The starting design is a nanobody that sits against the strands and loops of IscA, an iron-binding protein of Fe-S cluster assembly from Pseudonocardiaceae.

Target sequence: MLALTETAAEAISNILETNEMPEGSGLRIAATPNMAEEGLELSVAPNPAADDTVLEGGGAVIFLEPMAASALDDKVLDVERIPENESDGSGDEYRFAITPQSELQG

Starting nanobody: QLQLVESGGGLVQAGGSLRLSCTASGSTNSMGWFRQGPGKEREFVAVILSSDGITYYVDSVKGRFTISRDNAKNTLYLQMNSLKSEDTAVYYCAATRGYYSYRQYWGKGTRVTVSS

Predicted structure:
Amino acid sequence: MLALTETAAEAISNILETNEMPEGSGLRIAATPNMAEEGLELSVAPNPAADDTVLEGGGAVIFLEPMAASALDDKVLDVERIPENESDGSGDEYRFAITPQSELQG
Amino acid sequence: QLQLVESGGGLVQAGGSLRLSCTASGSTNSMGWFRQGPGKEREFVAVILSSDGITYYVDSVKGRFTISRDNAKNTLYLQMNSLKSEDTAVYYCAATRGYYSYRQYWGKGTRVTVSS
Repeated sequence: MLALTETAAEAISNILETNEMPEGSGLRIAATPNMAEEGLELSVAPNPAADDTVLEGGGAVIFLEPMAASALDDKVLDVERIPENESDGSGDEYRFAITPQSELQG
Repeated sequence: QLQLVESGGGLVQAGGSLRLSCTASGSTNSMGWFRQGPGKEREFVAVILSSDGITYYVDSVKGRFTISRDNAKNTLYLQMNSLKSEDTAVYYCAATRGYYSYRQYWGKGTRVTVSS
């Protein structure tokens, strides 16, 4: 099962709060057709798709597409917020990092 | 930088139809539409995901609005049918870009006015 750092949970909660989406929305993580080169696509969705796995924790709501759920099963999701220059019309960038769980020590 | 340019807004009578377009200056992950009515906060309308093509709609537009995209043209569409006065708003194109990252870009908007 995917684990979230406190920083990741806080970041996802902020994304959901500021994205102007309706209550019940979550960050959707989906496999791309070429995961080895492009990785995982992140977007905000107002509800999970029929086969999505729903994770909640620390104020974060995540919807995992089935292939993404399998790929992330033994992983930790962390997030770094990168403040942006607001003059270009974009918001902050959130960069996600995925690492194996340190299950033997922690 | 990613630029989003909307078009297709205008004045239309209730019950009528409009089609909005949004052209992106480069590749995008997901694209969607938001709207801001007079005196209201901007609200979600619809989104289409690039990886699996899943679409989502706010309940108030389900069955009336259809989101689609042409990836070869980097263009997003919103077909709006059976328009109501409540649909009057500035419609904004939105897009996300990057993998293992999240950042949302906005267009400048196109105005839709639905008269009775």

Numbering is sequential along each chain and follows no antibody scheme. All structures and verdicts on binding here are computed predictions, not measurements.

In the nanobody's third binding loop, CDR3, Y100 and Y102 pair with the target's backbone and rest on hydrophobic side chains, while R103 meets an acidic loop. In and beside CDR2, S50 and S51 hydrogen-bond to target E41, D52 forms a salt bridge with target R28, and Y56 lies against target A45, P46 and N47.

## Variant 1

Problem: What does L49S/R103L do, shrinking a CDR2 side chain and removing a CDR3 charge?

Solution: Predicted affinity rises. S49 largely gives up leucine's contact with target R28. L103 trades salt bridges to target E84 and D88 for packing along S87, D88 and G89, and binder Q104 gains a backbone hydrogen bond to target S90. The loops may fit together better, though neither substitution can take sole credit. Both carry forward.

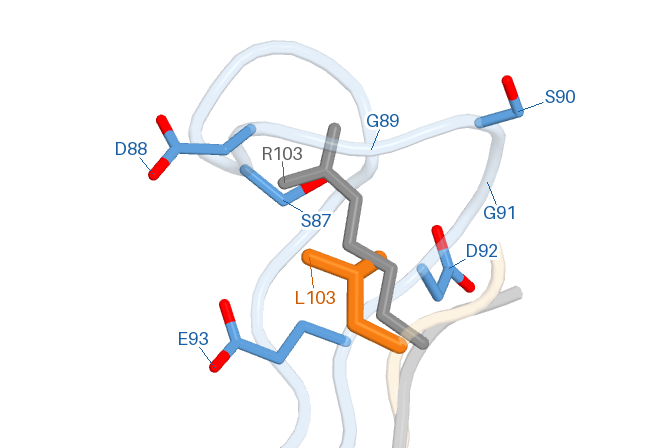
R103L beside target S87 to E93, with the old side chain gray, the new one orange and target residues blue. Dashes in these pictures mark polar contacts in a single prediction; the discussion ignores those that don't recur across predictions.

## Variant 2

Problem: How does Y100H/Y102R fare, replacing two CDR3 tyrosines?

Solution: Predicted affinity falls sharply. Y100 had rested on target G39, L40 and I98, and Y102 on a patch including I15, L27 and L42. The model cannot place the variant reliably; plausibly, more polar side chains suit these oily surfaces poorly.

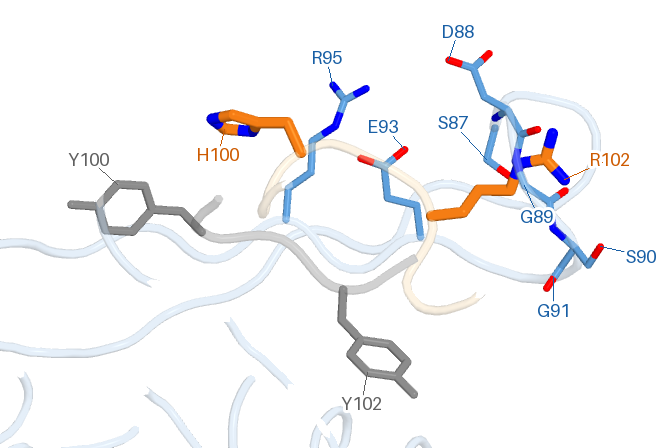
Y100H/Y102R laid onto the earlier pose, with target S87 to G91, E93 and R95.

## Variant 3

Problem: What about Y102M, a flexible hydrophobic chain in place of the ring?

Solution: The variant is far less likely to bind, by the model. Methionine keeps the backbone bond to target Y94 and much of the packing, but loses target V44 and the hydrogen bond to N19. Hydrophobicity alone seems insufficient here.

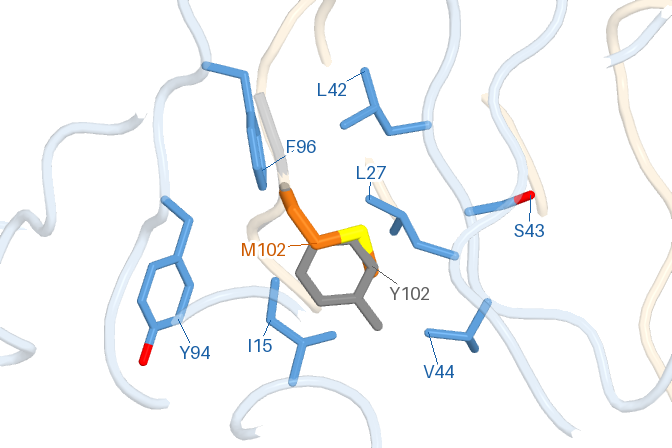
Y102M among target I15, L27, L42, V44 and Y94.

## Variant 4

Problem: What follows from Y102Q/L103K, an amide beside a positive charge?

Solution: A large fall in predicted affinity. Q102 keeps its backbone bond but packs only against target L42 and misses N19. K103 makes a salt bridge with target D88, while binder Q104 loses its bond to target S90. Given Y102M, the missing tyrosine is the likelier cause.

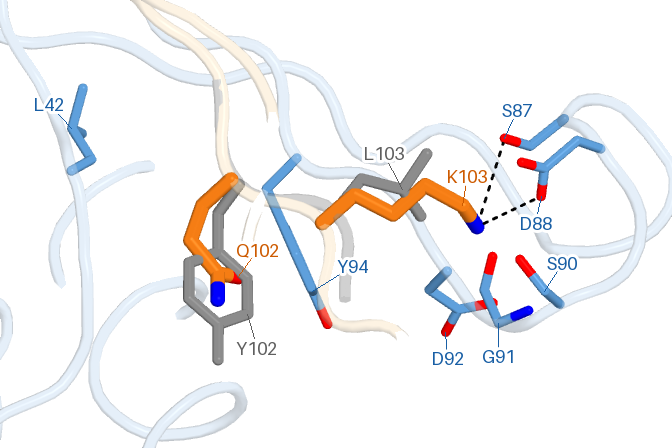
Y102Q/L103K with target L42, S87, D88, S90 and Y94.

## Variant 5

Problem: How does CDR3 respond to more aromatic bulk, with Y100W/S101Y?

Solution: Predicted affinity drops steeply. Y101 adds packing against target I82 and a hydrogen bond to R95, but W100 loses target G39 and the backbone bond to L40. Binder L103 also leaves target S87 to G89, suggesting that the bulk disturbs the neighboring fit.

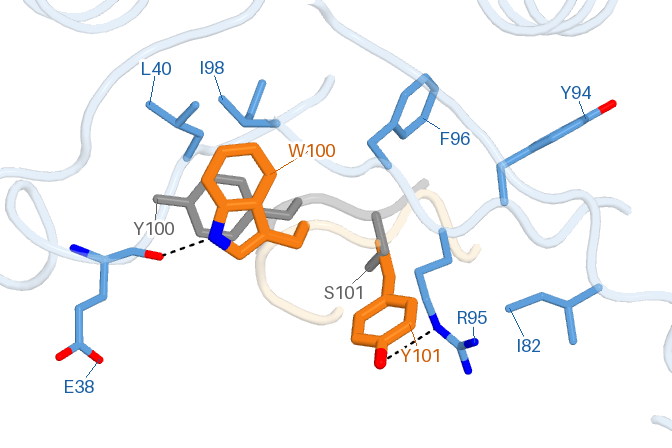
Y100W/S101Y with target L40, I82, R95, F96 and I98.

## Variant 6

Problem: What happens when S51D/S101R puts charges into CDR2 and CDR3?

Solution: The model rates binding far less likely and finds no dependable pose. S51 had grazed target E41, and S101 had touched target R95. Each new charge could therefore face a like charge and be repelled.

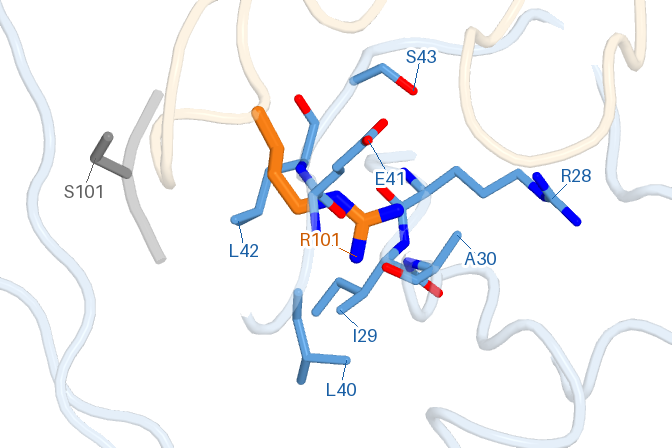
S101R laid onto the earlier pose, with target R28 to A30 and L40 to S43.

## Variant 7

Problem: What does a ring do at position 103, with L103Y?

Solution: Predicted affinity falls. Tyrosine lies against target G91 to E93, abandoning leucine's contacts with S87 to G89, and binder Q104 loses its backbone bond to target S90. The ring seems a poorer fit for this loop.

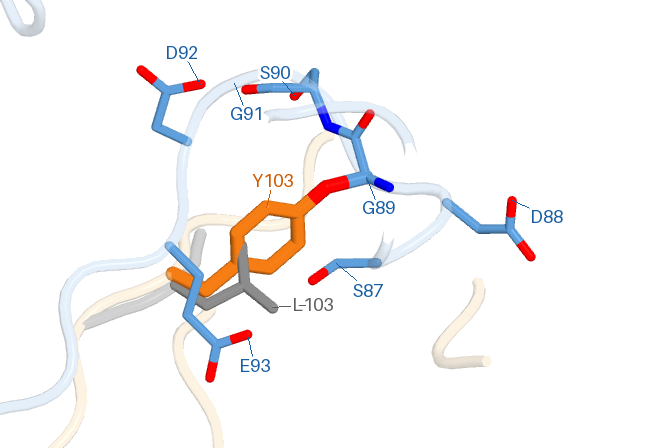
L103Y beside target S87 to E93.

## Variant 8

Problem: How does T96R, a long charged chain near the start of CDR3, compare?

Solution: It is less likely to bind, by the model. Threonine only brushed target L42, whereas arginine packs against S43. Target E41 gains a hydrogen bond from binder S30 and loses contact with binder Y99. These shifts do not clearly explain the decline.

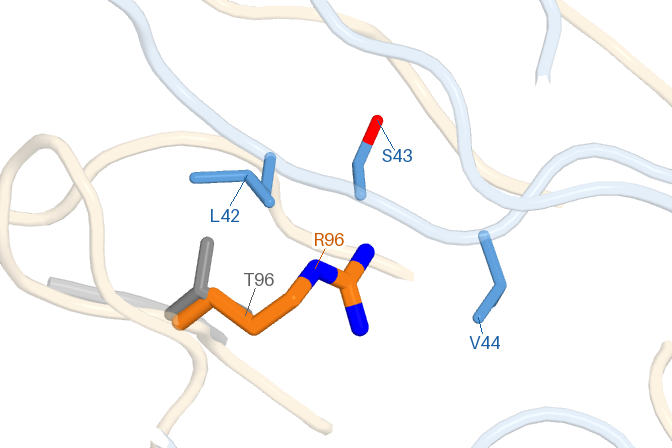
T96R beside target L42, S43 and V44.

## Variant 9

Problem: What comes of I54Y/Y99F, adding a CDR2 ring and removing a CDR3 hydroxyl?

Solution: Predicted affinity falls a long way. Y54 reaches target A49, which isoleucine scarcely met. F99 shifts from target T32, E38 and E41 toward L42 and I98, and the next three binder residues each lose a contact. The oilier ring may pull CDR3 out of place, though I54Y could also contribute.

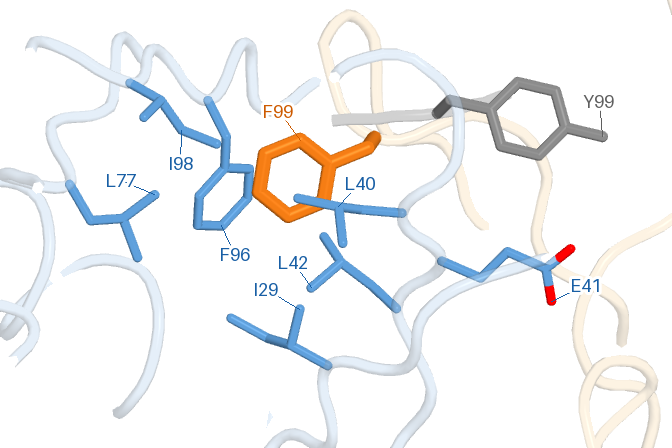
Y99F with target L40, E41, L42, F96 and I98.

## Variant 10

Problem: What comes of Y56F, removing a hydroxyl just past CDR2?

Solution: The design is more likely to bind, by the model. Phenylalanine replaces a hydrogen bond to target R28 with packing, keeps A45 to N47 and adds A49. Binder S30 and S50 gain backbone hydrogen bonds to target E41. This site apparently needs the ring more than the hydroxyl, and Y56F joins the best design so far.

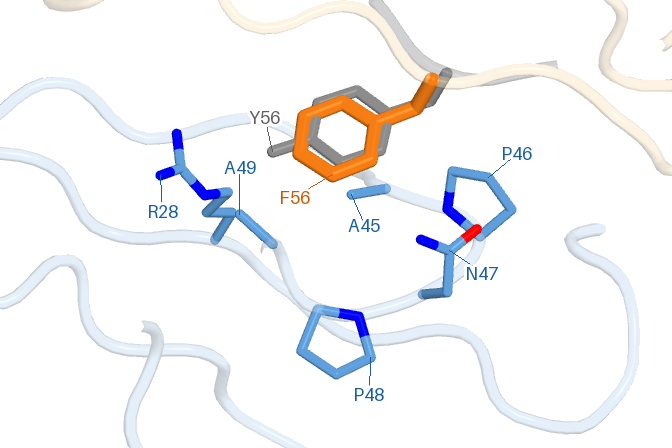
Y56F with target R28 and A45 to A49.

## Variant 11

Problem: How does a positive charge in CDR3 fare, with Y99R?

Solution: Predicted affinity is about level. Arginine keeps target E38 and G39 but loses T32 and L40, and binder Y100 loses its backbone bond to target L40. The acidic surroundings may compensate. The substitution is not kept.

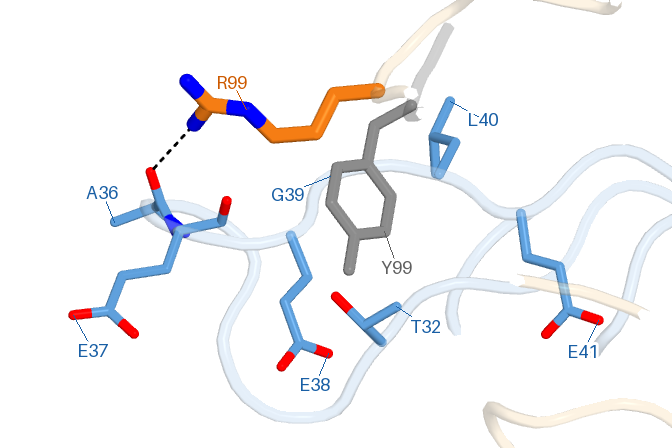
Y99R with target T32 and A36 to E41.

## Variant 12

Problem: What does D52W/Y105S do, giving CDR2 a ring and taking one from CDR3?

Solution: Predicted affinity plunges, and the pose becomes uncertain. The pair removes D52's salt bridge to target R28 and Y105's ring contact with target G89. Either loss, or tryptophan's bulk, could be responsible.

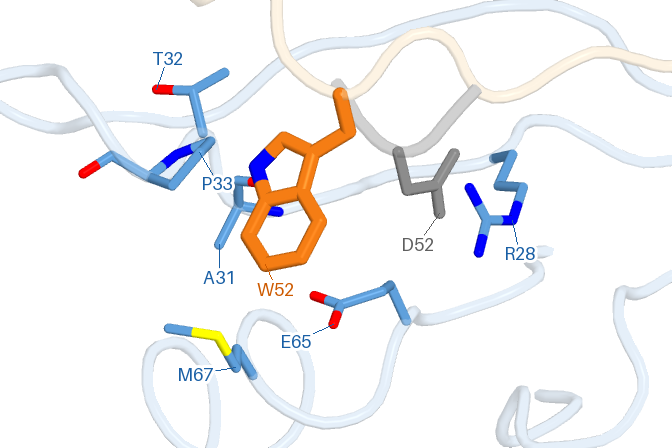
D52W with target R28, A31 to P33, E65 and M67.

## Variant 13

Problem: What about S101I, a branched hydrophobic chain between two CDR3 tyrosines?

Solution: The model finds binding less likely. Serine touched target R95, but isoleucine has no lasting partner, and neighboring Y99 and Y100 lose contacts. Branching near the backbone may disturb the loop's shape.

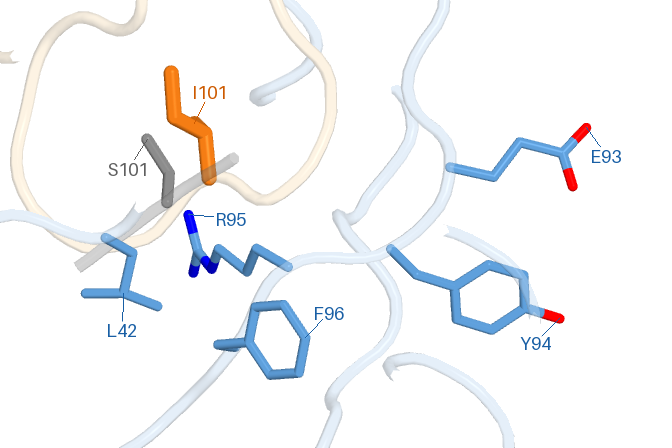
S101I with target L42 and E93 to F96.

## Variant 14

Problem: How does T96R/L103F fare, enlarging both flanks of CDR3?

Solution: Binding is far less likely, by the model, with no trustworthy pose to inspect. T96 had sat near target L42, and L103 along the acidic loop. The result echoes the separate declines with T96R and with another ring at 103.

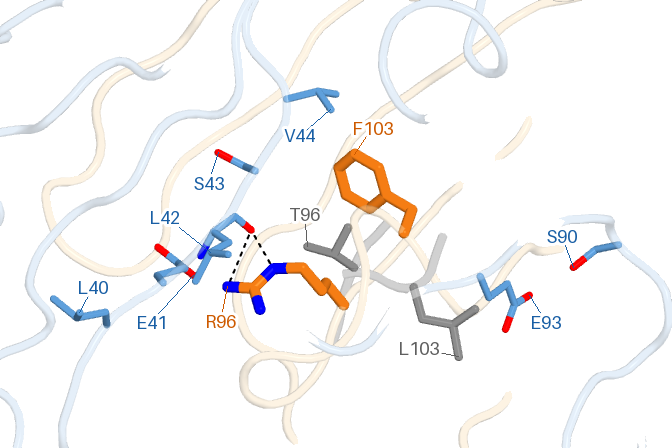
T96R/L103F with target L40 to V44, S90 and E93.

## Variant 15

Problem: What follows from S51Y/L103R, adding a CDR2 ring and restoring the original arginine?

Solution: Predicted affinity falls. Y51 touches target T32 and P33 but lacks serine's backbone bond to target E41, which also loses a bond from binder S50. R103 regains salt bridges to target E84 and D88 while leaving S87 and G89. Either substitution may be at fault.

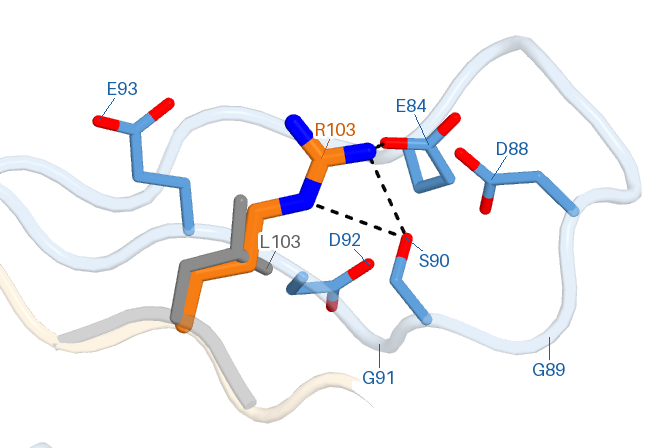
L103R with target E84 and D88 to E93.

## Variant 16

Problem: What does L103K do on its own?

Solution: Predicted affinity hardly moves. Lysine exchanges packing along target S87 to G89 for a salt bridge to E84 and a hydrogen bond to S90, apparently an even trade. This further implicates Y102Q in variant 4. Leucine stays.

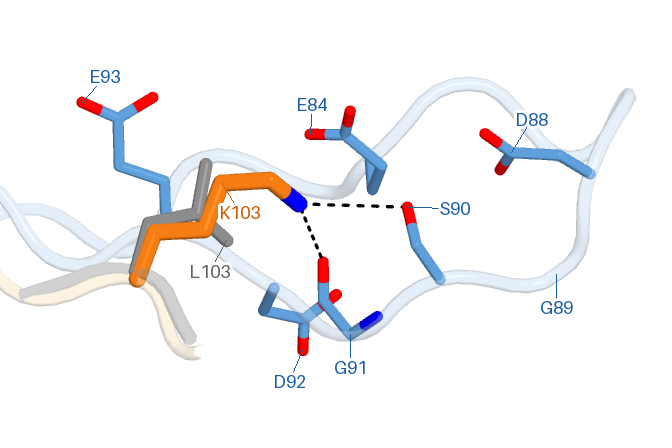
L103K with target E84 and D88 to E93.

## Variant 17

Problem: How does S30K/L103F compare, with a charge in CDR1 and a ring in CDR3?

Solution: Predicted affinity falls heavily, and no clear pose emerges. Lysine might seem suited to target E41, but the small S30 already hydrogen-bonded to that residue and to target S43. Crowding there is possible, as is a poor fit of the ring at 103.

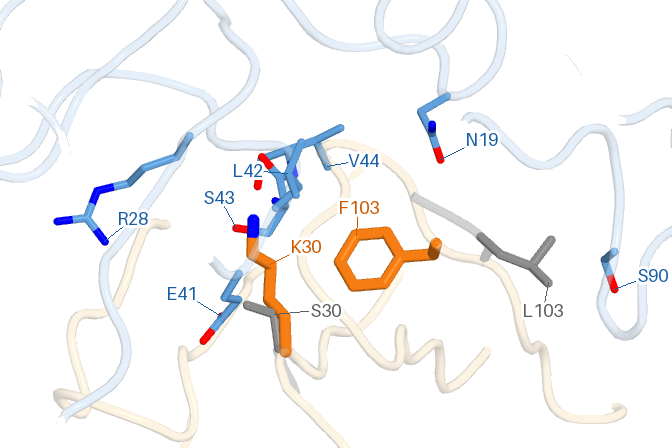
S30K/L103F laid onto the earlier pose, with target N19, R28, E41 to V44 and S90.

## Variant 18

Problem: What happens with S51Y/I54N, a ring and an amide in CDR2?

Solution: Predicted affinity rises. Here Y51 keeps the backbone bond to target E41, spreads over A30 to T32, L40 and E41, and hydrogen-bonds to the backbone of E38. N54 mostly gives up isoleucine's contact with target A49. The broader footprint of Y51 plausibly helps, but no variant isolates it. Both substitutions are kept.

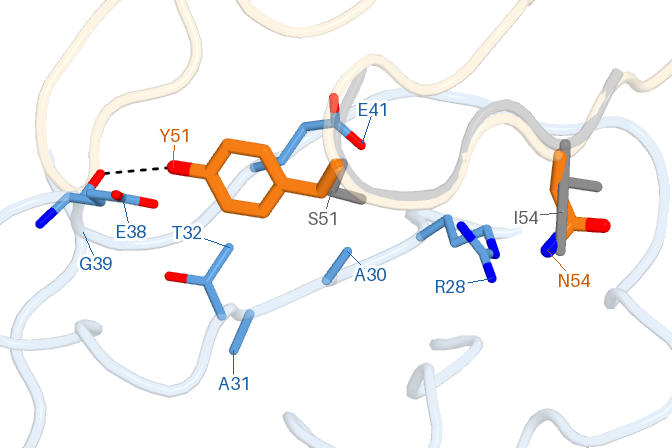
S51Y/I54N with target R28, A30 to T32, E38 and E41.

## What this target wants

The best design overall is variant 18, carrying L49S/S51Y/I54N/Y56F/R103L. Its predicted affinity is far above that of the start, and its interface is modelled with confidence.

Final nanobody: QLQLVESGGGLVQAGGSLRLSCTASGSTNSMGWFRQGPGKEREFVAVISSYDGNTFYVDSVKGRFTISRDNAKNTLYLQMNSLKSEDTAVYYCAATRGYYSYLQYWGKGTRVTVSS

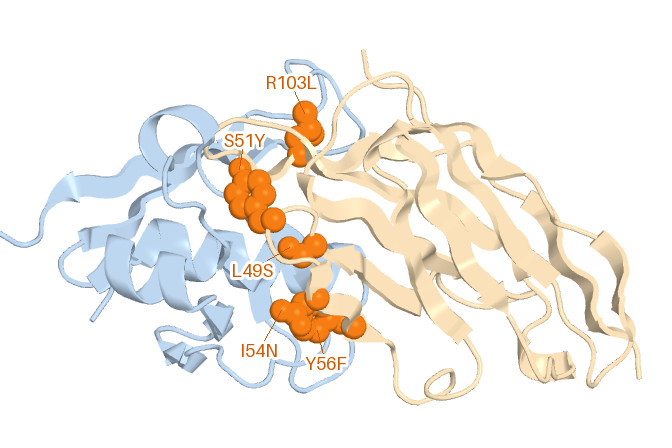
The final complex, with the target pale blue, the binder pale orange and side chains that differ from the start as orange spheres.

The predictions favor a CDR3 that pairs with the backbone of target Y94 and F96, with tyrosines at binder positions 100 and 102 and a small serine between them. The case is clearest for Y102, whose ring covers the hydrophobic patch around target I15, L27 and L42 while its hydroxyl reaches N19. Position 103 accepts leucine or lysine against the acidic loop, and position 99 accepts tyrosine or arginine.

Elsewhere, they favor phenylalanine at binder position 56. The best design also surrounds target E41 with hydrogen bonds from binder S30, S49, S50 and Y51, and keeps acidic D52 against target R28, though these roles are not tested singly.

The predictions argue against replacing Y102, or placing a ring at 103, arginine at 96 or bulk at 101. A new salt bridge or a larger side chain is no sure gain when it displaces existing packing and hydrogen bonds.